# Mutating a nanobody against a SnoaL-like protein

The target was a SnoaL-like protein from *Allonocardiopsis opalescens*, possibly a single domain of it. The site spanned several loops and neighboring stretches of helix and strand.

Target sequence: MMSEFNEAAVHTAVRGWYAALDRHDDVGAVLPYVVDEGFEMHMPEGVFYGRTGFLEWYERVVNTFFDEEHTVERVDVSFLGEETAKVAVRVNWQARVWEPPEPVSSWLGFDARQTWTVVWQDDSVRVRRYVIEGLEAMPGSAPL

Starting nanobody: EVQLVESGGGLVQAGGSLRLSCVASGIDIRGYLMAWYRQPPGNERDWVATIFYSNTNYADSVKGRFTVSRDNAKNTLYLQMNSLEPEDTATYYCWDFSNQIWGQGTLVTVSS

This is the structural model for those sequences.
């Protein structure tokens, strides 16, 4: 069985990415989902560049949010060539945050629209560009 | 309506310190992702620092020198800037992610 750059491989990478984020996997297990060079992450609060930017972003995520749950609702793949694709992702993101010493945590629920650029590298799908296009709060969500 | 008003900018010599303030109205900043950005003359706005709940993050260029904090009773966000360098010269903006609101900015000029 041979690995190929196709729609199934992209769907697997998208779902694997969110599953790793939900588990708060060690950063070494998450790094294989991104390119070695030229990574960009365009978040609502700014842009994070390269391996250093990714490591800082991930540390923020695991230290800020808990009980994370991503539910992938739609993945649309558009191939731009033999080794590059643009991916439109619709994902529901839920999490909790807590401000010590408050007696309870706050719930966050958002529907996110994202655009990824992925490449085929080392027989795997890797993210080169990760863009949050929009976040819409679910009813009852605390602010972000 | 949400408003953010920055103050505390001014002229300071390299190696000096300043504390910027951002007074918010229309929101309780306690639960909001708040950030400081800066725009050097003739350049794009660059992210400086973020605070959300008890978590703070900083751009590499300011780590160890700048501290973001808030006073929930005064509904005020602060940026303590130490060991200032001429490259820190910029207009500093307070930003509220949820409402996509910027303050008017406060100018910091660092002379050598």
């Amino acid at each position: 069985m041979m690995s190929e750059f196709n729609e199934a491989a992209v769907h697997t990478a998208v779902r694997g990415w969110y599953a790793a984020l939900d588990r708060h996997d060690d950063v070494g297990a998450v790094l294989p989902y991104v390119v070695d060079e030229g990574f960009e992450m365009h978040m609502p609060e700014g842009v994070f560049y390269g391996r250093t930017g990714f490591l800082e972003w991930y540390e923020r995520v695991v230290n800020t949010f808990f009980d994370e749950e991503h539910t992938v609702e739609r993945v649309d793949v558009s191939f731009l060539g033999e080794e590059t694709a643009k991916v439109a992702v619709r994902v529901n993101w839920q999490a909790r945050v807590w401000e010590p010493p408050e007696p309870v945590s706050s719930w966050l629920g958002f529907d996110a629209r994202q655009t990824w650029t992925v490449v085929w590298q080392d027989d795997s799908v890797r993210v080169r560009r990760y863009v949050i296009e929009g976040l819409e709060a679910m009813p009852g969500s605390a602010p972000l | 309506e949400v408003q953010l008003v920055e103050s505390g900018g001014g002229l300071v010599q390299a190696g000096g310190s300043l504390r910027l303030s951002c007074v918010a109205s229309g929101i309780d900043i306690r639960g909001y992702l708040m950030a400081w950005y800066r725009q050097p003359p003739g350049n794009e706005r660059d992210w400086v620092a973020t605070i959300f709940y008890s978590n703070t993050n900083y751009a590499d260029s300011v780590k160890g020198r700048f501290t973001v904090s808030r006073d929930n009773a005064k509904n005020t966000l602060y940026l303590q800037m130490n060991s200032l360098e001429p490259e820190d010269t910029a207009t500093y903006y307070c930003w509220d992610f949820s409402n996509q609101i910027w303050g008017q900015g406060t100018l910091v000029t660092v002379s050598s």

All structures and binding outcomes here were computed, with no affinity measurements behind them. Residues are numbered sequentially along each chain, without an antibody numbering scheme. Each candidate carried mutations in the nanobody and was compared with the template, the best design up to that point.

## L33W/Y53M

The binder's Leu33, in CDR1, rested against target Glu45, while its Tyr53, in CDR2, lay across target Val97, Trp98 and Glu99. Together, the mutations lowered predicted affinity sharply.

The candidate could not be placed reliably. Tryptophan may have been too bulky, but neither mutation was tested alone.

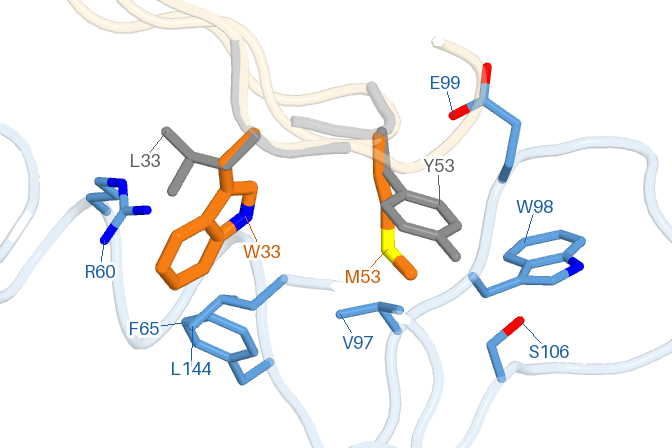
L33W/Y53M laid onto the template's pose, with old side chains gray, new ones orange and target residues, including Val97, Trp98 and Leu144, blue. Here and below, any dashes link polar atoms that lie close in one sampled model; the discussion ignores those that don't recur across predictions.

## S98A

In CDR3, Ser98 hydrogen-bonded to the backbone of the target's last residue, Leu144. With S98A included, the binder was predicted to outbind the template by a wide margin, and it became the new template.

Alanine only grazed target Pro143 and Leu144, but binder Leu33 now reached Leu144. Removing the hydroxyl may have let the target's tail settle against a more nonpolar surface.

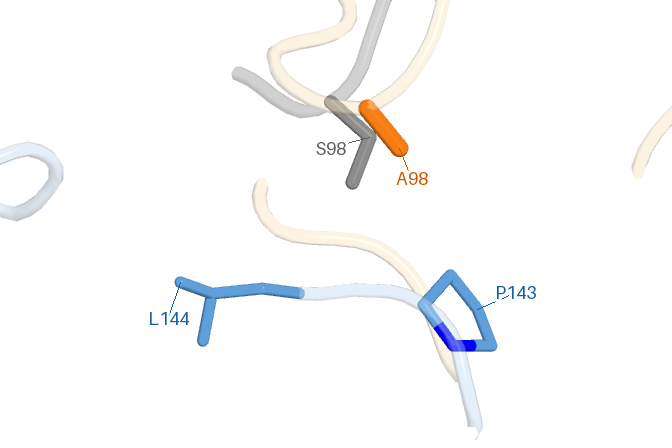
S98A beside target Pro143 and Leu144.

## F52V/S54N

In CDR2, Phe52 pressed against target Phe65 and Leu144, and Ser54 brushed target Asn63, Thr64 and Glu99. With F52V/S54N applied, modelled binding was greatly reduced.

Val52 scarcely reached target Glu45 and Leu144, and Asn54 only skimmed Glu99. Contacts rearranged elsewhere too, with binder Trp47 leaving target Val47. Valine was probably too small to replace the ring, though S54N may have contributed.

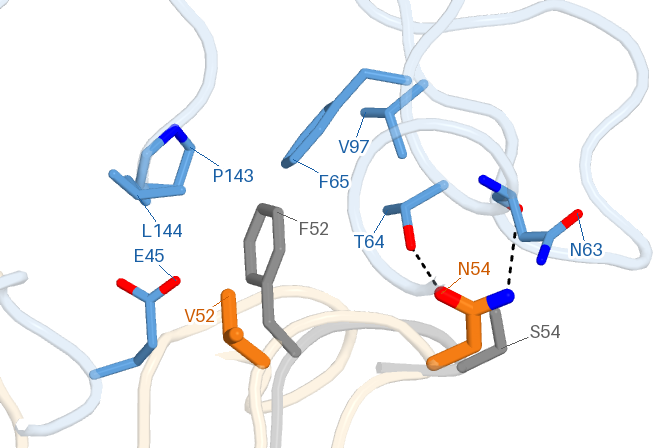
F52V/S54N near target Thr64, Phe65 and Leu144.

## F97M

Phe97, in CDR3, sat among the target's Pro44, Leu135 and Leu144. The F97M candidate was predicted to perform far worse than the template.

No dependable binding pose emerged. Methionine is also hydrophobic, so this patch likely depended on the shape and rigidity of the phenyl ring.

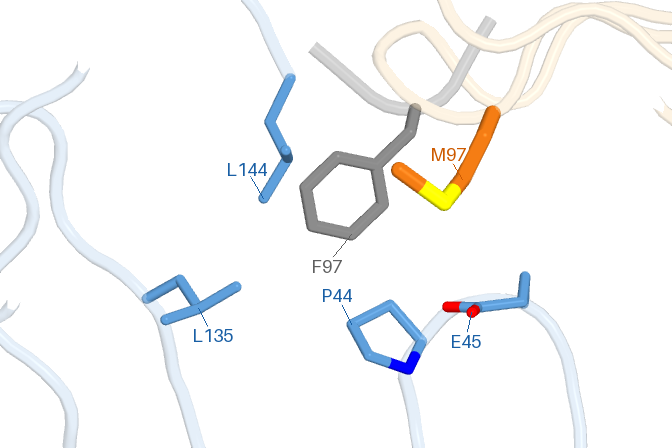
F97M with target Pro44, Leu135 and Leu144.

## L33M/S54R/N57S

Binder Leu33 touched target Pro44, Glu45 and Leu144. In CDR2, Ser54 sat at the edge of the site, while Asn57 contacted target Phe48 and hydrogen-bonded to the Glu45 backbone. The predicted call was enhanced binding, and all three mutations joined S98A in the template.

Met33 kept leucine's contacts and added a backbone-to-backbone hydrogen bond with target Leu144. Arg54 grazed target Glu99 and Pro100. Ser57 stayed on Phe48 but gave up its hydrogen bond, while the binder's framework Trp47 gained both a bond to the Glu45 backbone and contact with Phe48. A closer overall fit may explain the gain, which cannot be assigned to one mutation.

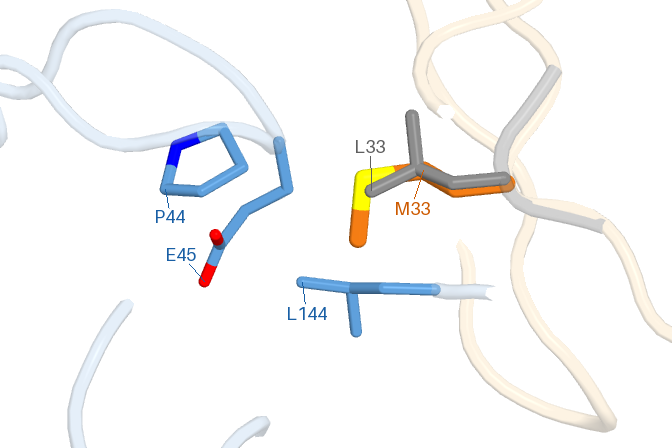
L33M among target Pro44, Glu45 and Leu144.

## R30L/T50N/S57A

The binder's Arg30 formed a salt bridge with target Glu102, its Thr50 hydrogen-bonded to the target's Glu45 backbone, and its Ser57 touched target Phe48. These mutations cut predicted affinity steeply.

Leu30 lay against target Glu99 and Glu102 with no charge to offer, Asn50 hardly reached Glu45, and Ala57 met target Arg60. Binder Trp47 also lost its hold on Glu45. The missing polar interactions were a plausible cause.

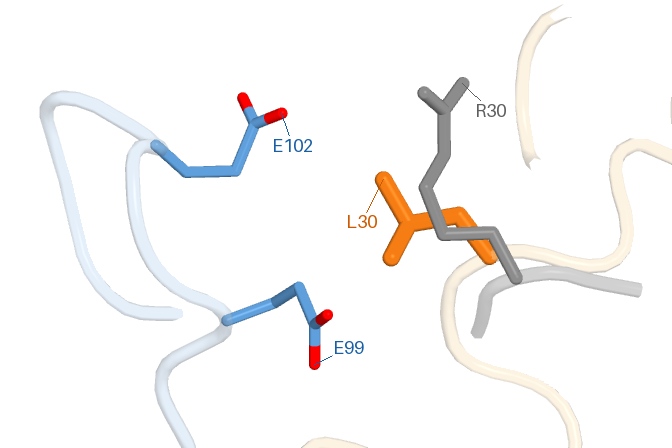
R30L beside target Glu99 and Glu102.

## Y32K/F52L/F97Y

Binder Tyr32 leaned on target Pro143, Phe52 on target Thr64, Phe65 and Leu144, and Phe97 on target Pro44, Leu135 and Leu144. With all three replaced, the binder was expected to fall far short of the template.

Its placement was too uncertain to read contacts from. Disturbing several rings around the target's tail may have removed too much nonpolar packing.

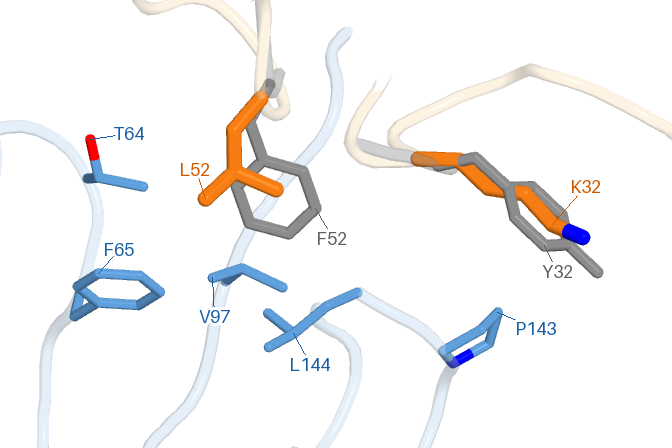
F52L and Y32K near target Phe65, Pro143 and Leu144.

## F97K

Binder Phe97 covered the patch formed by target Pro44, Leu135 and Leu144. With lysine in its place, computed binding was much weaker.

The complex had no trustworthy pose. Burying a charge among nonpolar side chains is costly, which probably compounded the loss of the ring.

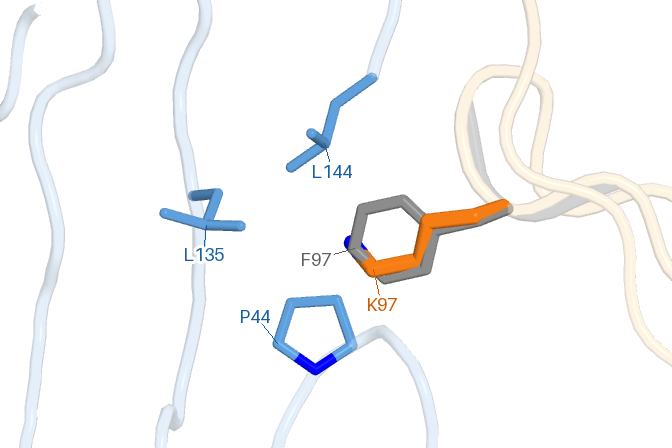
F97K laid onto the template's pose, with target Pro44, Leu135 and Leu144.

## Y53K/R54V

Binder Tyr53 spanned target Val97, Trp98 and Glu99, and Arg54 lightly touched target Glu99 and Pro100. This candidate was predicted to perform on par with the template, which stayed unchanged.

Lys53 kept the Val97 and Glu99 contacts and formed a salt bridge with target Glu102, while Val54 settled against Glu99. Binder Arg30 lost its own bridge to Glu102, so one charge pair may simply have replaced another.

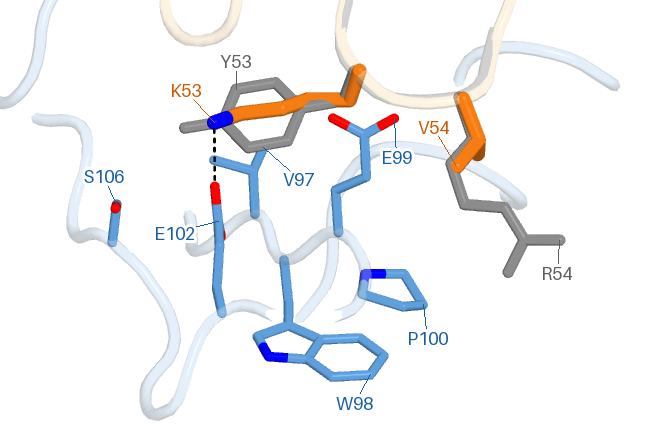
Y53K/R54V with target Val97, Glu99 and Glu102.

## Y53H/N55T/F97I

Binder Asn55 lay against target Arg60 and hydrogen-bonded to Thr64. Tyr53 covered target Val97 through Glu99, and Phe97 filled its nonpolar patch. The prediction was for greatly reduced binding.

The pose shifted. His53 touched Val97 and hydrogen-bonded to Glu99, and Thr55 still bonded to Thor64, but Ile97 retained only target Pro44. Losing contact there with Leu135 and Leu144 likely contributed.

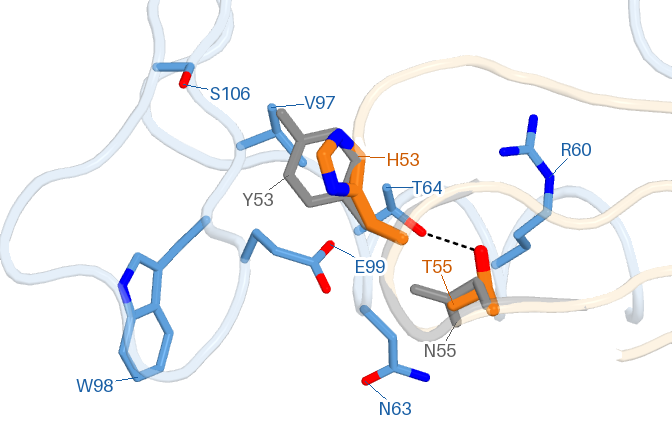
Y53H and N55T near target Thr64, Val97 and Glu99.

## N55S/F97I

Binder Asn55 engaged target Arg60 and Thr64, and Phe97 engaged target Pro44, Leu135 and Leu144. This pair of mutations lowered predicted affinity.

Ser55 touched Thr64 without a hydrogen bond, and Ile97 again reached only Pro44. Both smaller side chains seemed to fall short of former partners.

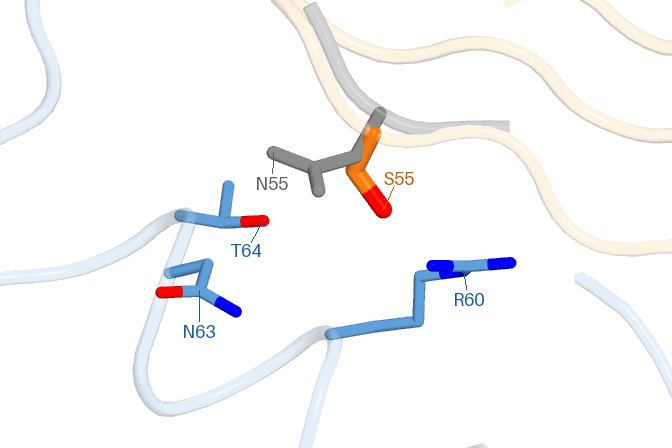
N55S beside target Arg60, Asn63 and Thor64.

## N55R

Here binder Asn55, the hydrogen-bond partner of target Thr64, was changed alone. Carrying arginine instead, the binder was expected to underperform the template.

Arg55 moved to target Asn63, resting against it and bonding to its backbone. That apparently did not repay the lost Arg60 and Thr64 contacts, and a positive charge near Arg60 may also have hurt.

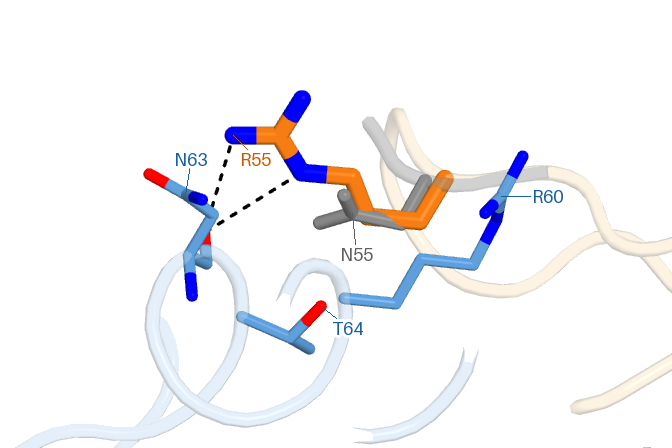
N55R with target Arg60, Asn63 and Thor64.

## Y32W/N55S

Binder Tyr32 rested on target Pro143, and Asn55 on target Arg60 and Thor64. With Y32W/N55S applied, modelled binding dropped heavily.

Trp32 stayed on Pro143, while Ser55 made only glancing contact. In the framework, Trp47 left target Phe48 and Arg70 lost its salt bridge to target Glu99. The larger ring may have nudged a binder already loosened at position 55.

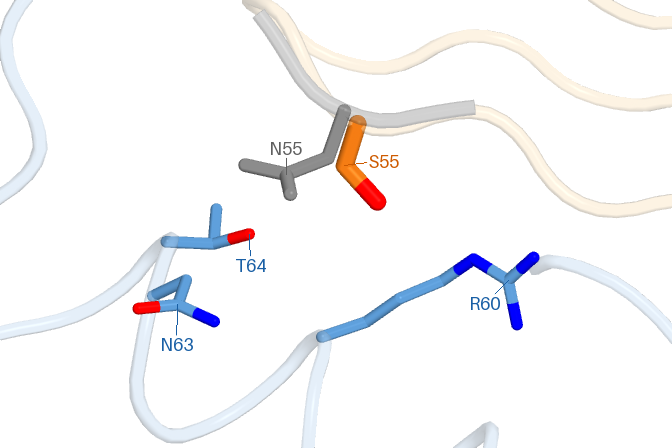
N55S near target Arg60, Asn63 and Thor64.

## F52L/F97L

The binder's Phe52 and Phe97 both touched target Leu144, with target Phe65 beside the former and Pro44 and Leu135 beside the latter. The double-leucine candidate was computed to perform far worse than the template.

No convincing pose was found. Leucine preserves hydrophobicity, which suggests that ring size or shape mattered at one or both positions.

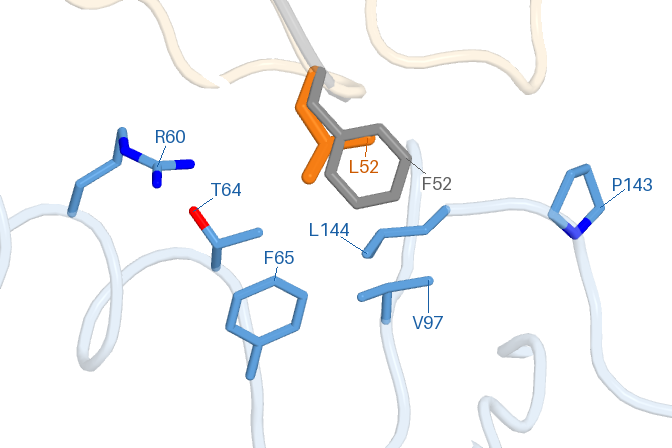
F52L among target Thr64, Phe65 and Leu144.

## R30Y/Y53W/T56E

Binder Arg30 paired with target Glu102, Tyr53 covered target Val97 through Glu99, and the Thr56 backbone hydrogen-bonded to target Arg60. The predicted call was a large loss of binding.

Tyr30 touched Glu99 and hydrogen-bonded to Glu102, Trp53 met Val97 and Glu99, and Glu56 hardly reached Arg60. Binder Phe52 lost target Leu144, and Arg70 lost its salt bridge. A more negative binder probably suited this acidic loop poorly, though added bulk could also have mattered.

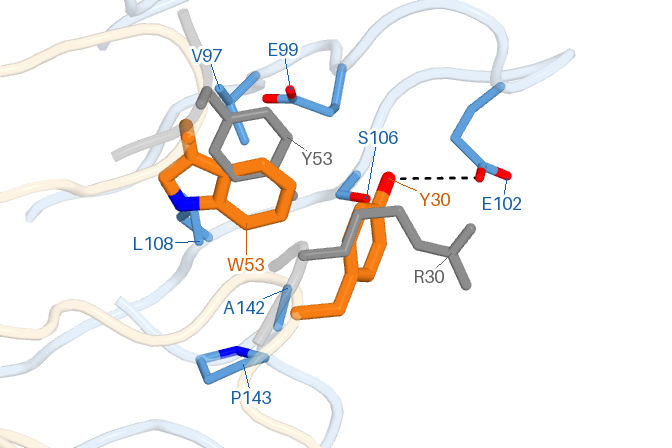
Y53W and R30Y near target Val97, Glu99 and Glu102.

## G31L/Y53R

Gly31, in CDR1, just brushed target Pro143, while binder Tyr53 lay on target Val97, Trp98 and Glu99. These mutations raised predicted affinity, and both entered the template.

Leu31 made only light contact with target Glu102 and Pro143. Arg53 kept the Val97 and Glu99 contacts and formed a salt bridge with Glu102, and this time binder Arg30 kept its bridge too. Ser57 gained a bond to the target's Glu45 backbone, although Asn55 and Thr56 lost contacts with target Arg60, and Arg70 lost its bridge to Glu99. The extra pairing with Glu102 was a plausible source of the gain, but neither mutation was isolated.

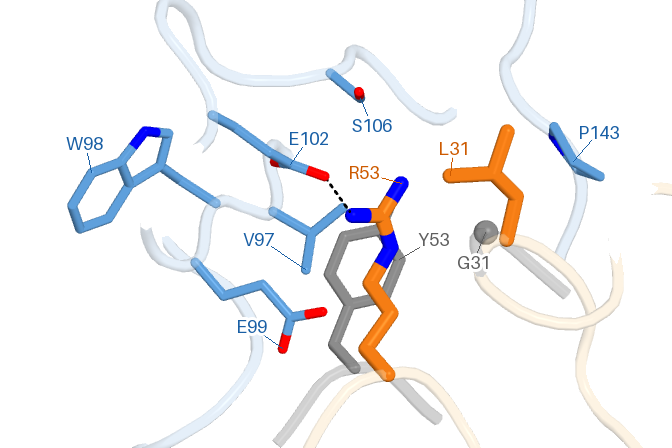
G31L/Y53R with target Val97, Glu99, Glu102 and Pro143.

## G31L/L33M/Y53R/S54R/N57S/S98A

The best design combined these six mutations. It was predicted to bind far better than the starting nanobody, and its interface was modelled with confidence.

Final nanobody: EVQLVESGGGLVQAGGSLRLSCVASGIDIRLYMMAWYRQPPGNERDWVATIFRRNTSYADSVKGRFTVSRDNAKNTLYLQMNSLEPEDTATYYCWDFANQIWGQGTLVTVSS

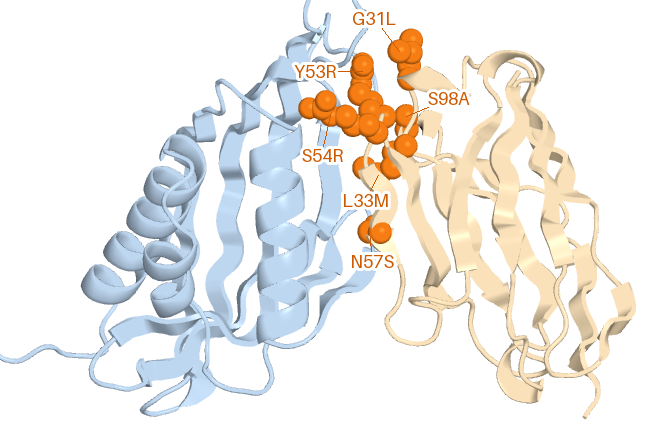
The final complex, with the target pale blue, the binder pale orange and side chains that differ from the start as orange spheres.

## What this target wants

The predictions favored a nonpolar surface around the target's tail. Binder Phe52 and Phe97 flanked target Leu144, Met33 added packing and a backbone hydrogen bond, and Tyr32 covered target Pro143. Single mutations gave the firmest evidence, supporting phenylalanine at binder position 97 and alanine over serine at 98.

Around that core, the favored design placed Arg30 and Arg53 against target Glu102 and Asn55 against target Thr64. Its Trp47, Thr50 and Ser57 hydrogen-bonded to the target's Glu45 backbone.

The predictions argued against replacing either phenylalanine, even with another hydrophobic residue, and against giving up Asn55 or the charge of Arg30. Candidates with tryptophan at binder positions 32, 33 or 53 also fared poorly. The warnings about Phe52, Arg30 and tryptophan are less certain, since they rest only on combined mutations.